# A helical minibinder on the sheet of a DUF4783 protein

## Starting design

The target was a DUF4783 domain-containing protein from Bacteroidota, and the binder was a 94-residue minibinder.

Target sequence: MLKKKLWVVLLSVMSISLSAQSFEKALEQVKVGFVGGNYAVISDLFSESVDLTVLKTDGIYSKAQAKGVLKSFFENEKPKSFQLKHQGSSKDGTVYAIGLYESVRKSYRVYALFKSKDGIYTVVQLQIEEDL

Starting binder: SFVDAIDQFLLDDFFPRLDREIDALPSHSERFKRRVENEIAAFYRRVAAIHAAVERRLRASGGDPELAEQAERLDFLLDAIEKRGKYLQRRLEQ

Predicted starting complex, target first:
Amino acid sequence: MLKKKLWVVLLSVMSISLSAQSFEKALEQVKVGFVGGNYAVISDLFSESVDLTVLKTDGIYSKAQAKGVLKSFFENEKPKSFQLKHQGSSKDGTVYAIGLYESVRKSYRVYALFKSKDGIYTVVQLQIEEDL
Amino acid sequence: SFVDAIDQFLLDDFFPRLDREIDALPSHSERFKRRVENEIAAFYRRVAAIHAAVERRLRASGGDPELAEQAERLDFLLDAIEKRGKYLQRRLEQ
Repeated sequence: MLKKKLWVVLLSVMSISLSAQSFEKALEQVKVGFVGGNYAVISDLFSESVDLTVLKTDGIYSKAQAKGVLKSFFENEKPKSFQLKHQGSSKDGTVYAIGLYESVRKSYRVYALFKSKDGIYTVVQLQIEEDL
Repeated sequence: SFVDAIDQFLLDDFFPRLDREIDALPSHSERFKRRVENEIAAFYRRVAAIHAAVERRLRASGGDPELAEQAERLDFLLDAIEKRGKYLQRRLEQ
């Protein structure tokens, strides 16, 4: 009886930790991508259809198209820093994150919306806009 | 904090309800699209009013750090509502 209850508690803790790690892994991947100007690391997270706003580029794009838009952005806006400012997660696996991207030229506010399916997080919306 | 409560309500109640309503039908009337737009705008205005009130208290306090943090978090929350609203509106245009 007691051994069975301990096992259930241990599995519950492991399940919570695994879910948090999956979410944190996706968020870390976005952070690492922006810090290094690594568009491929970020685009690997894209859903097949992405709601994308990058400066004047605004619309629904394929993963491959969105990757190309990010590549051009980082080529013109070389990274200096990225700082995650705020995030929120929901019971249904939706996550948003807001960060500040500093290029060598300008400051940008970054908004990313993630959806989860079967523990896999994808970016369904990404917005990069000049910060004031 | 009360800002955390607003954020969690948006994450677990407000937006998921709108998501379910949008997903329930393959297409949406103009009346439905306007209702969704108006609901998001109304909620944005309520949070913006709270943000303005916190800003006034912050100025009156001469820079209370707790009020400053609340104001900053409300600013990010307003941005999140706006951006998420754009995402939903774009889905409605499909």

Binder helix 3 lay across the target's β-sheet, running from K85 and R109, past Y111 and L113, to the acidic D51 and D58. Helix 1 sat against target Y96 and the G88–D92 stretch, where a strand turns into a loop. All structures and outcomes here came from computational prediction, and none was measured in a laboratory. Mutations refer to the binder, and each trial was built on and compared with the current lead.

## The K91 loop and the K85–R109 patch

Trial 1 tested D12Y/D19N. D12 had packed against target S90 and K91 and hydrogen-bonded to the K91 backbone, while D19 formed a salt bridge with target K115. Carrying these mutations, the binder was predicted to be much weaker. No reliable pose emerged; removing both carboxylates may have left helix 1 poorly anchored.

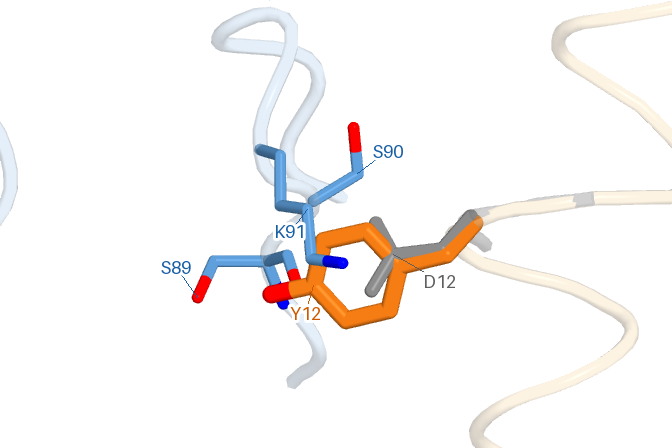
D12Y overlaid on the earlier pose beside target S89, S90 and K91, with the old side chain gray, the new one orange and target residues blue. The close-ups each come from a single predicted structure, whose polar contacts are dashed; the description keeps to bonds found in a majority of the models.

Trial 2 combined L11I/D12N/F76W. L11 had rested on target G88, S89, S90 and Y96, D12 on the K91 loop, and F76 on target K85, H86, I98 and R109. Predicted affinity decreased. W76 kept the same partners, but I11 lost target S90 and N12 lost target K91. The D7 packing on target Y96 and the D79 bridge to target R109 also disappeared, suggesting a generally looser fit.

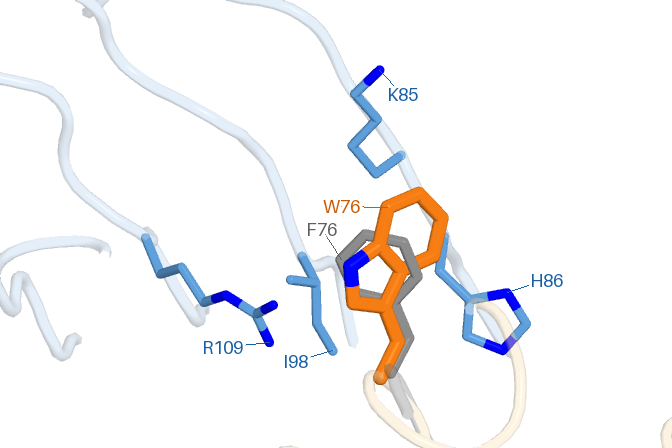
F76W among target K85, H86, I98 and R109.

Trial 3 introduced E72N/F76L. E72 had only grazed target K85, whereas F76 covered the K85–R109 patch. Modelled affinity was severely compromised. The binder had no dependable placement, possibly because leucine could not replace the broad face of an aromatic ring.

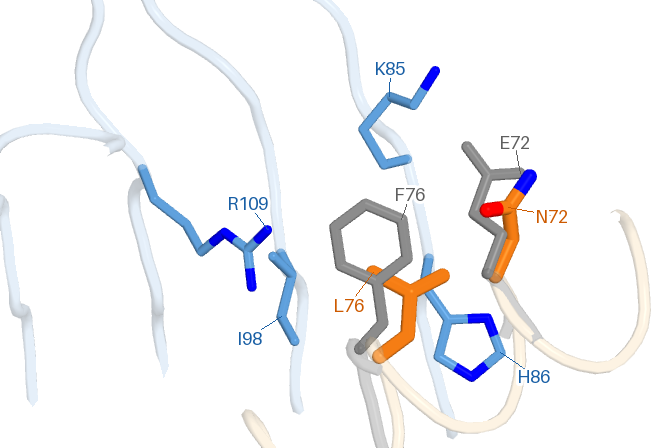
F76L/E72N overlaid on the earlier pose near target K85, H86, I98 and R109.

## Helix 3 across the sheet

Trial 4 made K83S/R84I/Y87K. K83 had contacted target Y111, Q125 and Q127 and paired with E129. R84 lay on target L113, and Y87 on target D51, L113, V124 and Q125. In silico, affinity declined sharply, and no pose could be trusted. Replacing so much of the helix's contact face probably disrupted its packing, though no single mutation could be blamed.

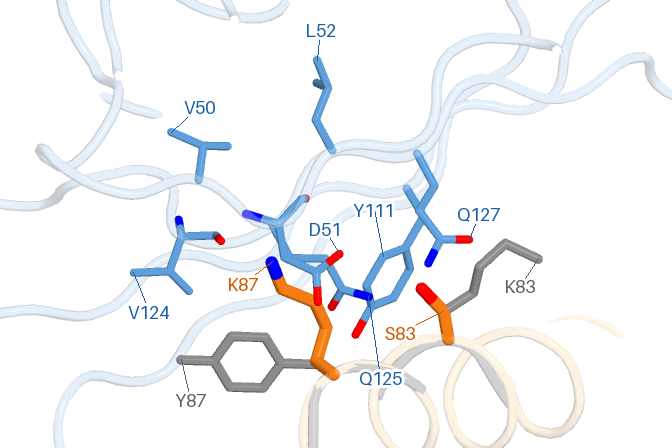
Y87K/K83S overlaid on the earlier pose near target D51, Y111, V124, Q125 and Q127.

Trial 5 tested L77F/A80P, where L77 had brushed target Y96 and A80 had packed against it. The variant was predicted to be a far poorer binder. F77 remained marginal and P80 reached target I98 and Y111 as well, while D7 stopped packing on target Y96. The added contacts did not explain the result; a mid-helix proline, lacking a backbone NH, may have strained the helix.

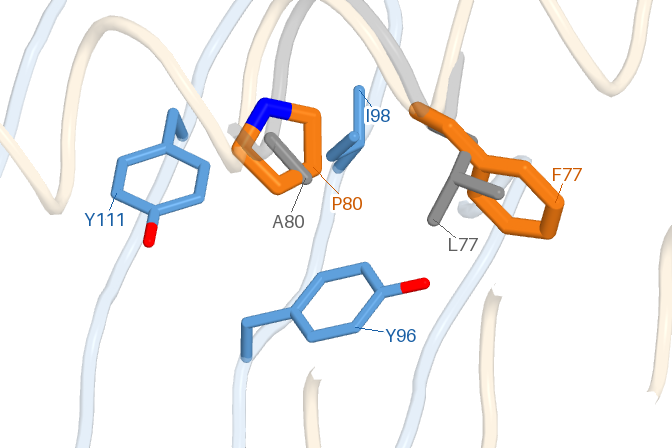
A80P/L77F beside target Y96, I98 and Y111.

Trial 6 combined Q8Y/L11V/F76N. Q8 had hydrogen-bonded to the backbone of target S89, with L11 packed nearby and F76 over target I98. The set appeared to compromise computed binding heavily. No convincing complex formed, plausibly because the smaller side chains at 11 and 76 removed nonpolar surface from both helices.

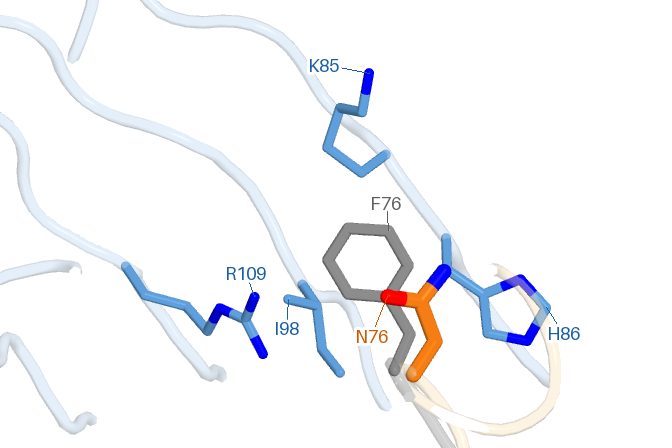
F76N overlaid on the earlier pose near target K85, H86, I98 and R109.

Trial 7 applied L11M/F76E/Y87S to the residues covering target Y96, I98 and V124, respectively. The resulting binder was expected to be much weaker than the current lead. Its position was unresolved. Both aromatic rings on the contact face of helix 3 were gone, and nearby positive charges evidently did not let glutamate compensate.

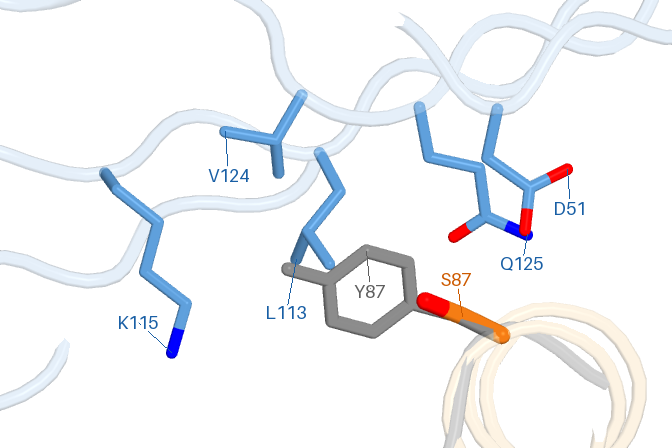
Y87S overlaid on the earlier pose near target D51, L113, K115, V124 and Q125.

## The acidic edge and the middle of helix 3

Trial 8 tested D12T/R90K. D12 had held the target's K91 loop, while R90 bridged to target D51 and D58 and lay along D58, G59 and I60. Predicted affinity fell. K90 kept both salt bridges, although it no longer packed on target D58 or G59. T12 touched only target S90, so the lost K91 backbone bond was a plausible contributor.

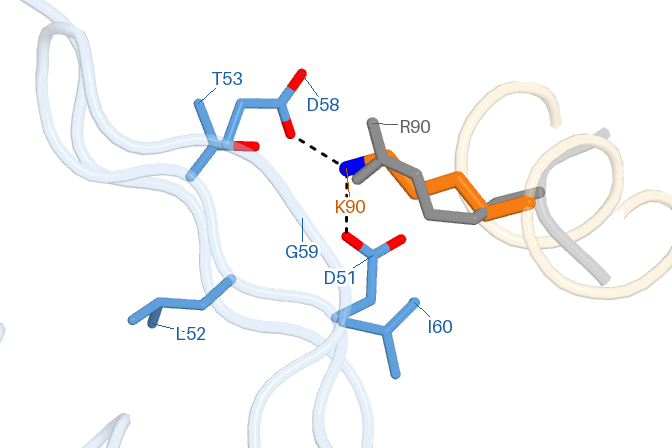
R90K near target D51, D58, G59 and I60.

Trial 9 introduced Q8T/P16H/R90N. Q8 had bonded to target S89, P16 had skimmed target D92, and R90 had engaged the acidic edge. Modelled affinity was greatly reduced. The binder adopted a different pose, in which T8 hydrogen-bonded to target Y96 and neither H16 nor N90 made a lasting contact. Which mutation caused the move was unclear.

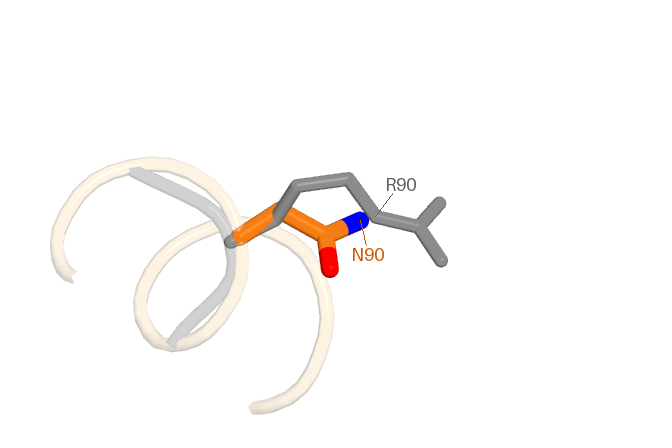
R90N, with the previous binder overlaid on the new pose and no target residue near enough to draw.

Trial 10 made D79T/K83N. D79 had formed a salt bridge with target R109. K83 had bridged to target E129 while contacting Y111, Q125 and Q127. In silico, affinity improved, and this variant became the current lead. T79 hydrogen-bonded to target R109 and packed on it and I98, while N83 retained every partner except E129. L11 and D12 also gained hydrogen bonds to target S90. Compact, neutral side chains may have seated the helix better, outweighing the lost salt bridges.

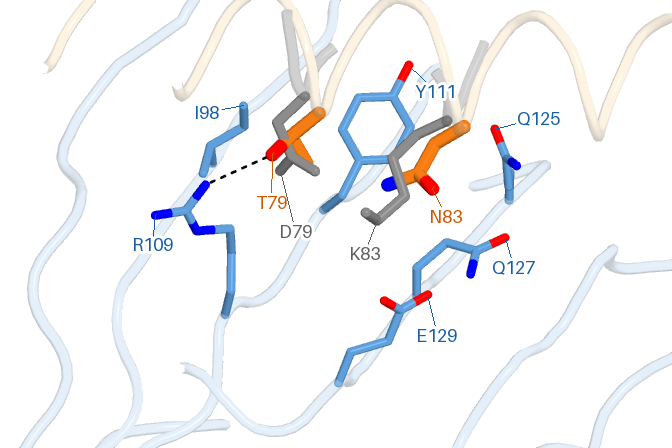
K83N/D79T near target I98, R109, Y111, Q125, Q127 and E129.

Trial 11 added D7E/D19E/R90N. D7 had packed on and hydrogen-bonded to target Y96, D19 had paired with target K115, and R90 with target D51 and D58. The variant was predicted to be a better binder, and all three mutations were carried forward. E7 gained a hydrogen bond to target H86, probably through its longer reach, and E19 kept its bridge. N90 hydrogen-bonded to target D51 and packed on I60, while binder K86 gained a bridge to target D51. R90N had also appeared in trial 9, so its effect seemed to depend on context.

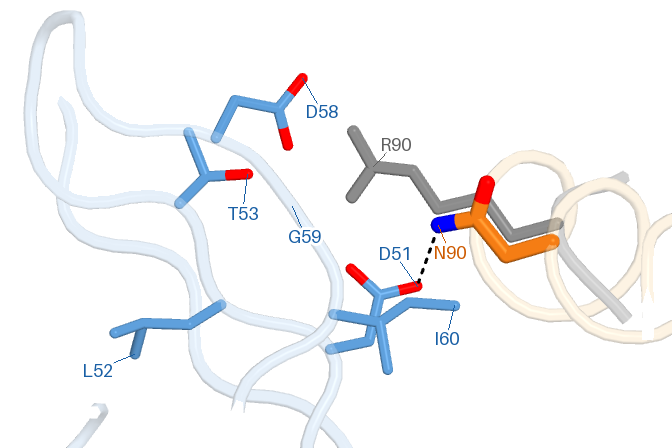
R90N near target D51, T53, D58 and I60.

## Contacts around L113, K115 and Y96

Trial 12 tested R73L/R84P. R73 had packed on target H86, and R84 on target L113, close to the like-charged K115. The pair appeared to weaken computed binding drastically. No credible pose remained; as in trial 5, proline may have distorted helix 3.

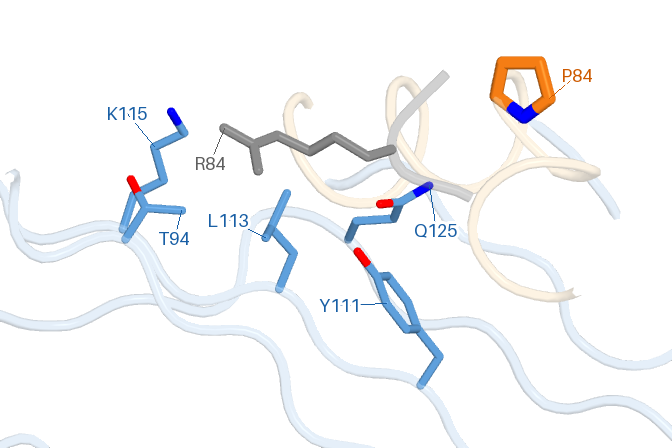
R84P overlaid on the earlier pose near target Y111, L113 and K115.

Trial 13 combined D64E/N83D/R84G. D64 lay in a loop without a stable target contact, N83 met target Y111, Q125 and Q127, and R84 covered target L113. This binder was predicted to be far weaker, and it could not be placed reliably. Glycine probably cost both packing and helix stability, and aspartate may have been unwelcome near target E129.

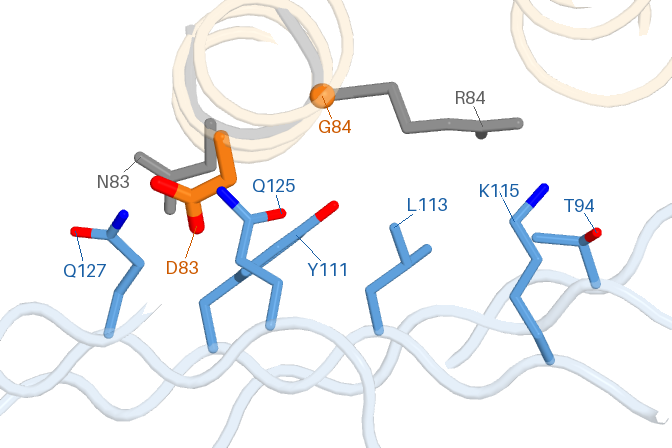
N83D/R84G overlaid on the earlier pose near target Y111, L113, Q125 and Q127.

Trial 14 introduced E7D/L11W/E19L. E7 had bonded to target H86 and Y96, L11 had fitted against target G88–S90 and Y96, and E19 had paired with target K115. Predicted affinity dropped steeply. The pose shifted: D7 scarcely reached target Y96, W11 no longer packed on target G88–S90, and L19 rested on target D92. D12 also lost its hydrogen bonds. Tryptophan may have been too bulky here, though the lost acidic contacts could also have mattered.

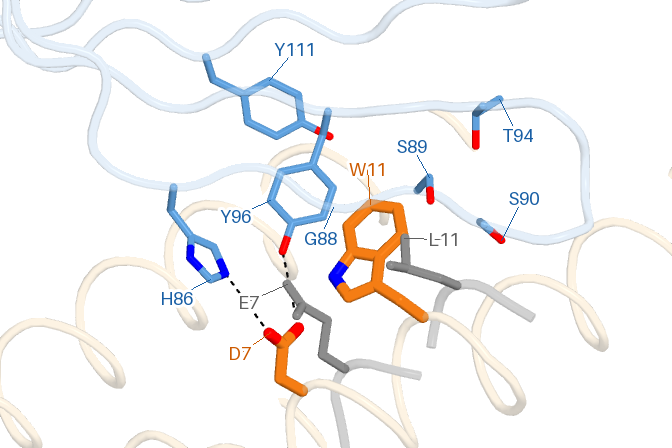
L11W/E7D near target H86, G88, S89, S90 and Y96.

Trial 15 made D12H/F76D. D12 had hydrogen-bonded to target S90 and the K91 backbone, and F76 still covered the K85–R109 patch. Modelled affinity suffered badly, and no well-defined complex resulted. The pair probably removed an anchor from each helix.

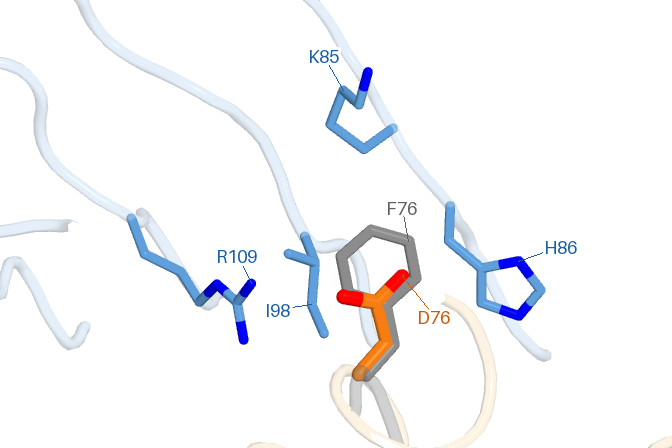
F76D overlaid on the earlier pose near target K85, H86, I98 and R109.

Trial 16 tested E7A/E19M, replacing the glutamates that engaged target H86, Y96 and K115. In silico, affinity fell far below that of the current lead. A7 made no consistent contact and M19 only grazed target K115. Helix 3 gained some contacts and lost others, including the K86 bridge to target D51. With L11 unchanged, the result suggested that one or both acidic groups mattered.

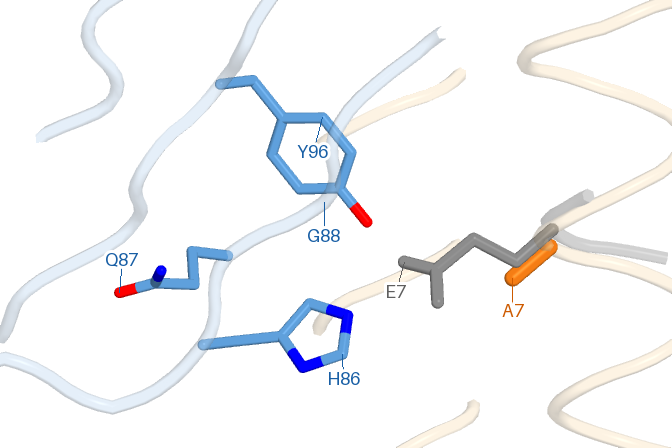
E7A near target H86, Q87, G88 and Y96.

## What the target wants from a binder

The best design came from trial 11 and carried D7E/D19E/D79T/K83N/R90N. It was predicted to bind better than the start, with a confidently modelled interface.

Final binder: SFVDAIEQFLLDDFFPRLEREIDALPSHSERFKRRVENEIAAFYRRVAAIHAAVERRLRASGGDPELAEQAERLDFLLTAIENRGKYLQNRLEQ

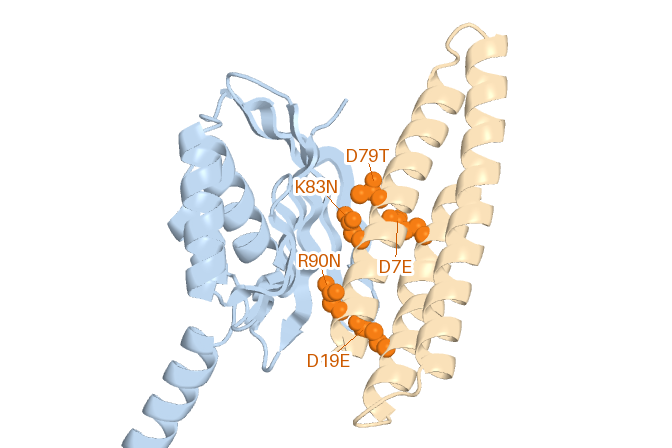
The final complex, with the target pale blue, the binder pale orange and side chains that differ from the start as orange spheres.

Every trial combined mutations, so preferences at single positions remained inferences. On helix 1, the predictions favored acidic residues around a leucine: E7 reaching target H86 and Y96, L11 against target G88–S90 and Y96, D12 bonding to the target's K91 loop, and E19 pairing with target K115.

On helix 3, they favored aromatic rings at 76 and 87, over target I98 and L113/V124, respectively. Between them sat compact, neutral T79 and N83, a small A80 against target Y96, and R84 on target L113. Asparagine suited position 90 in the final setting, where binder K86 paired with target D51 and D58.

The predictions disfavored variants with proline or glycine within helix 3, non-aromatic residues at 76 or 87, replacements for L11 or D12, or loss of the acids at 7 and 19. Salt bridges alone were a poor guide, since both improvements gave some up while gaining hydrogen bonds and packing.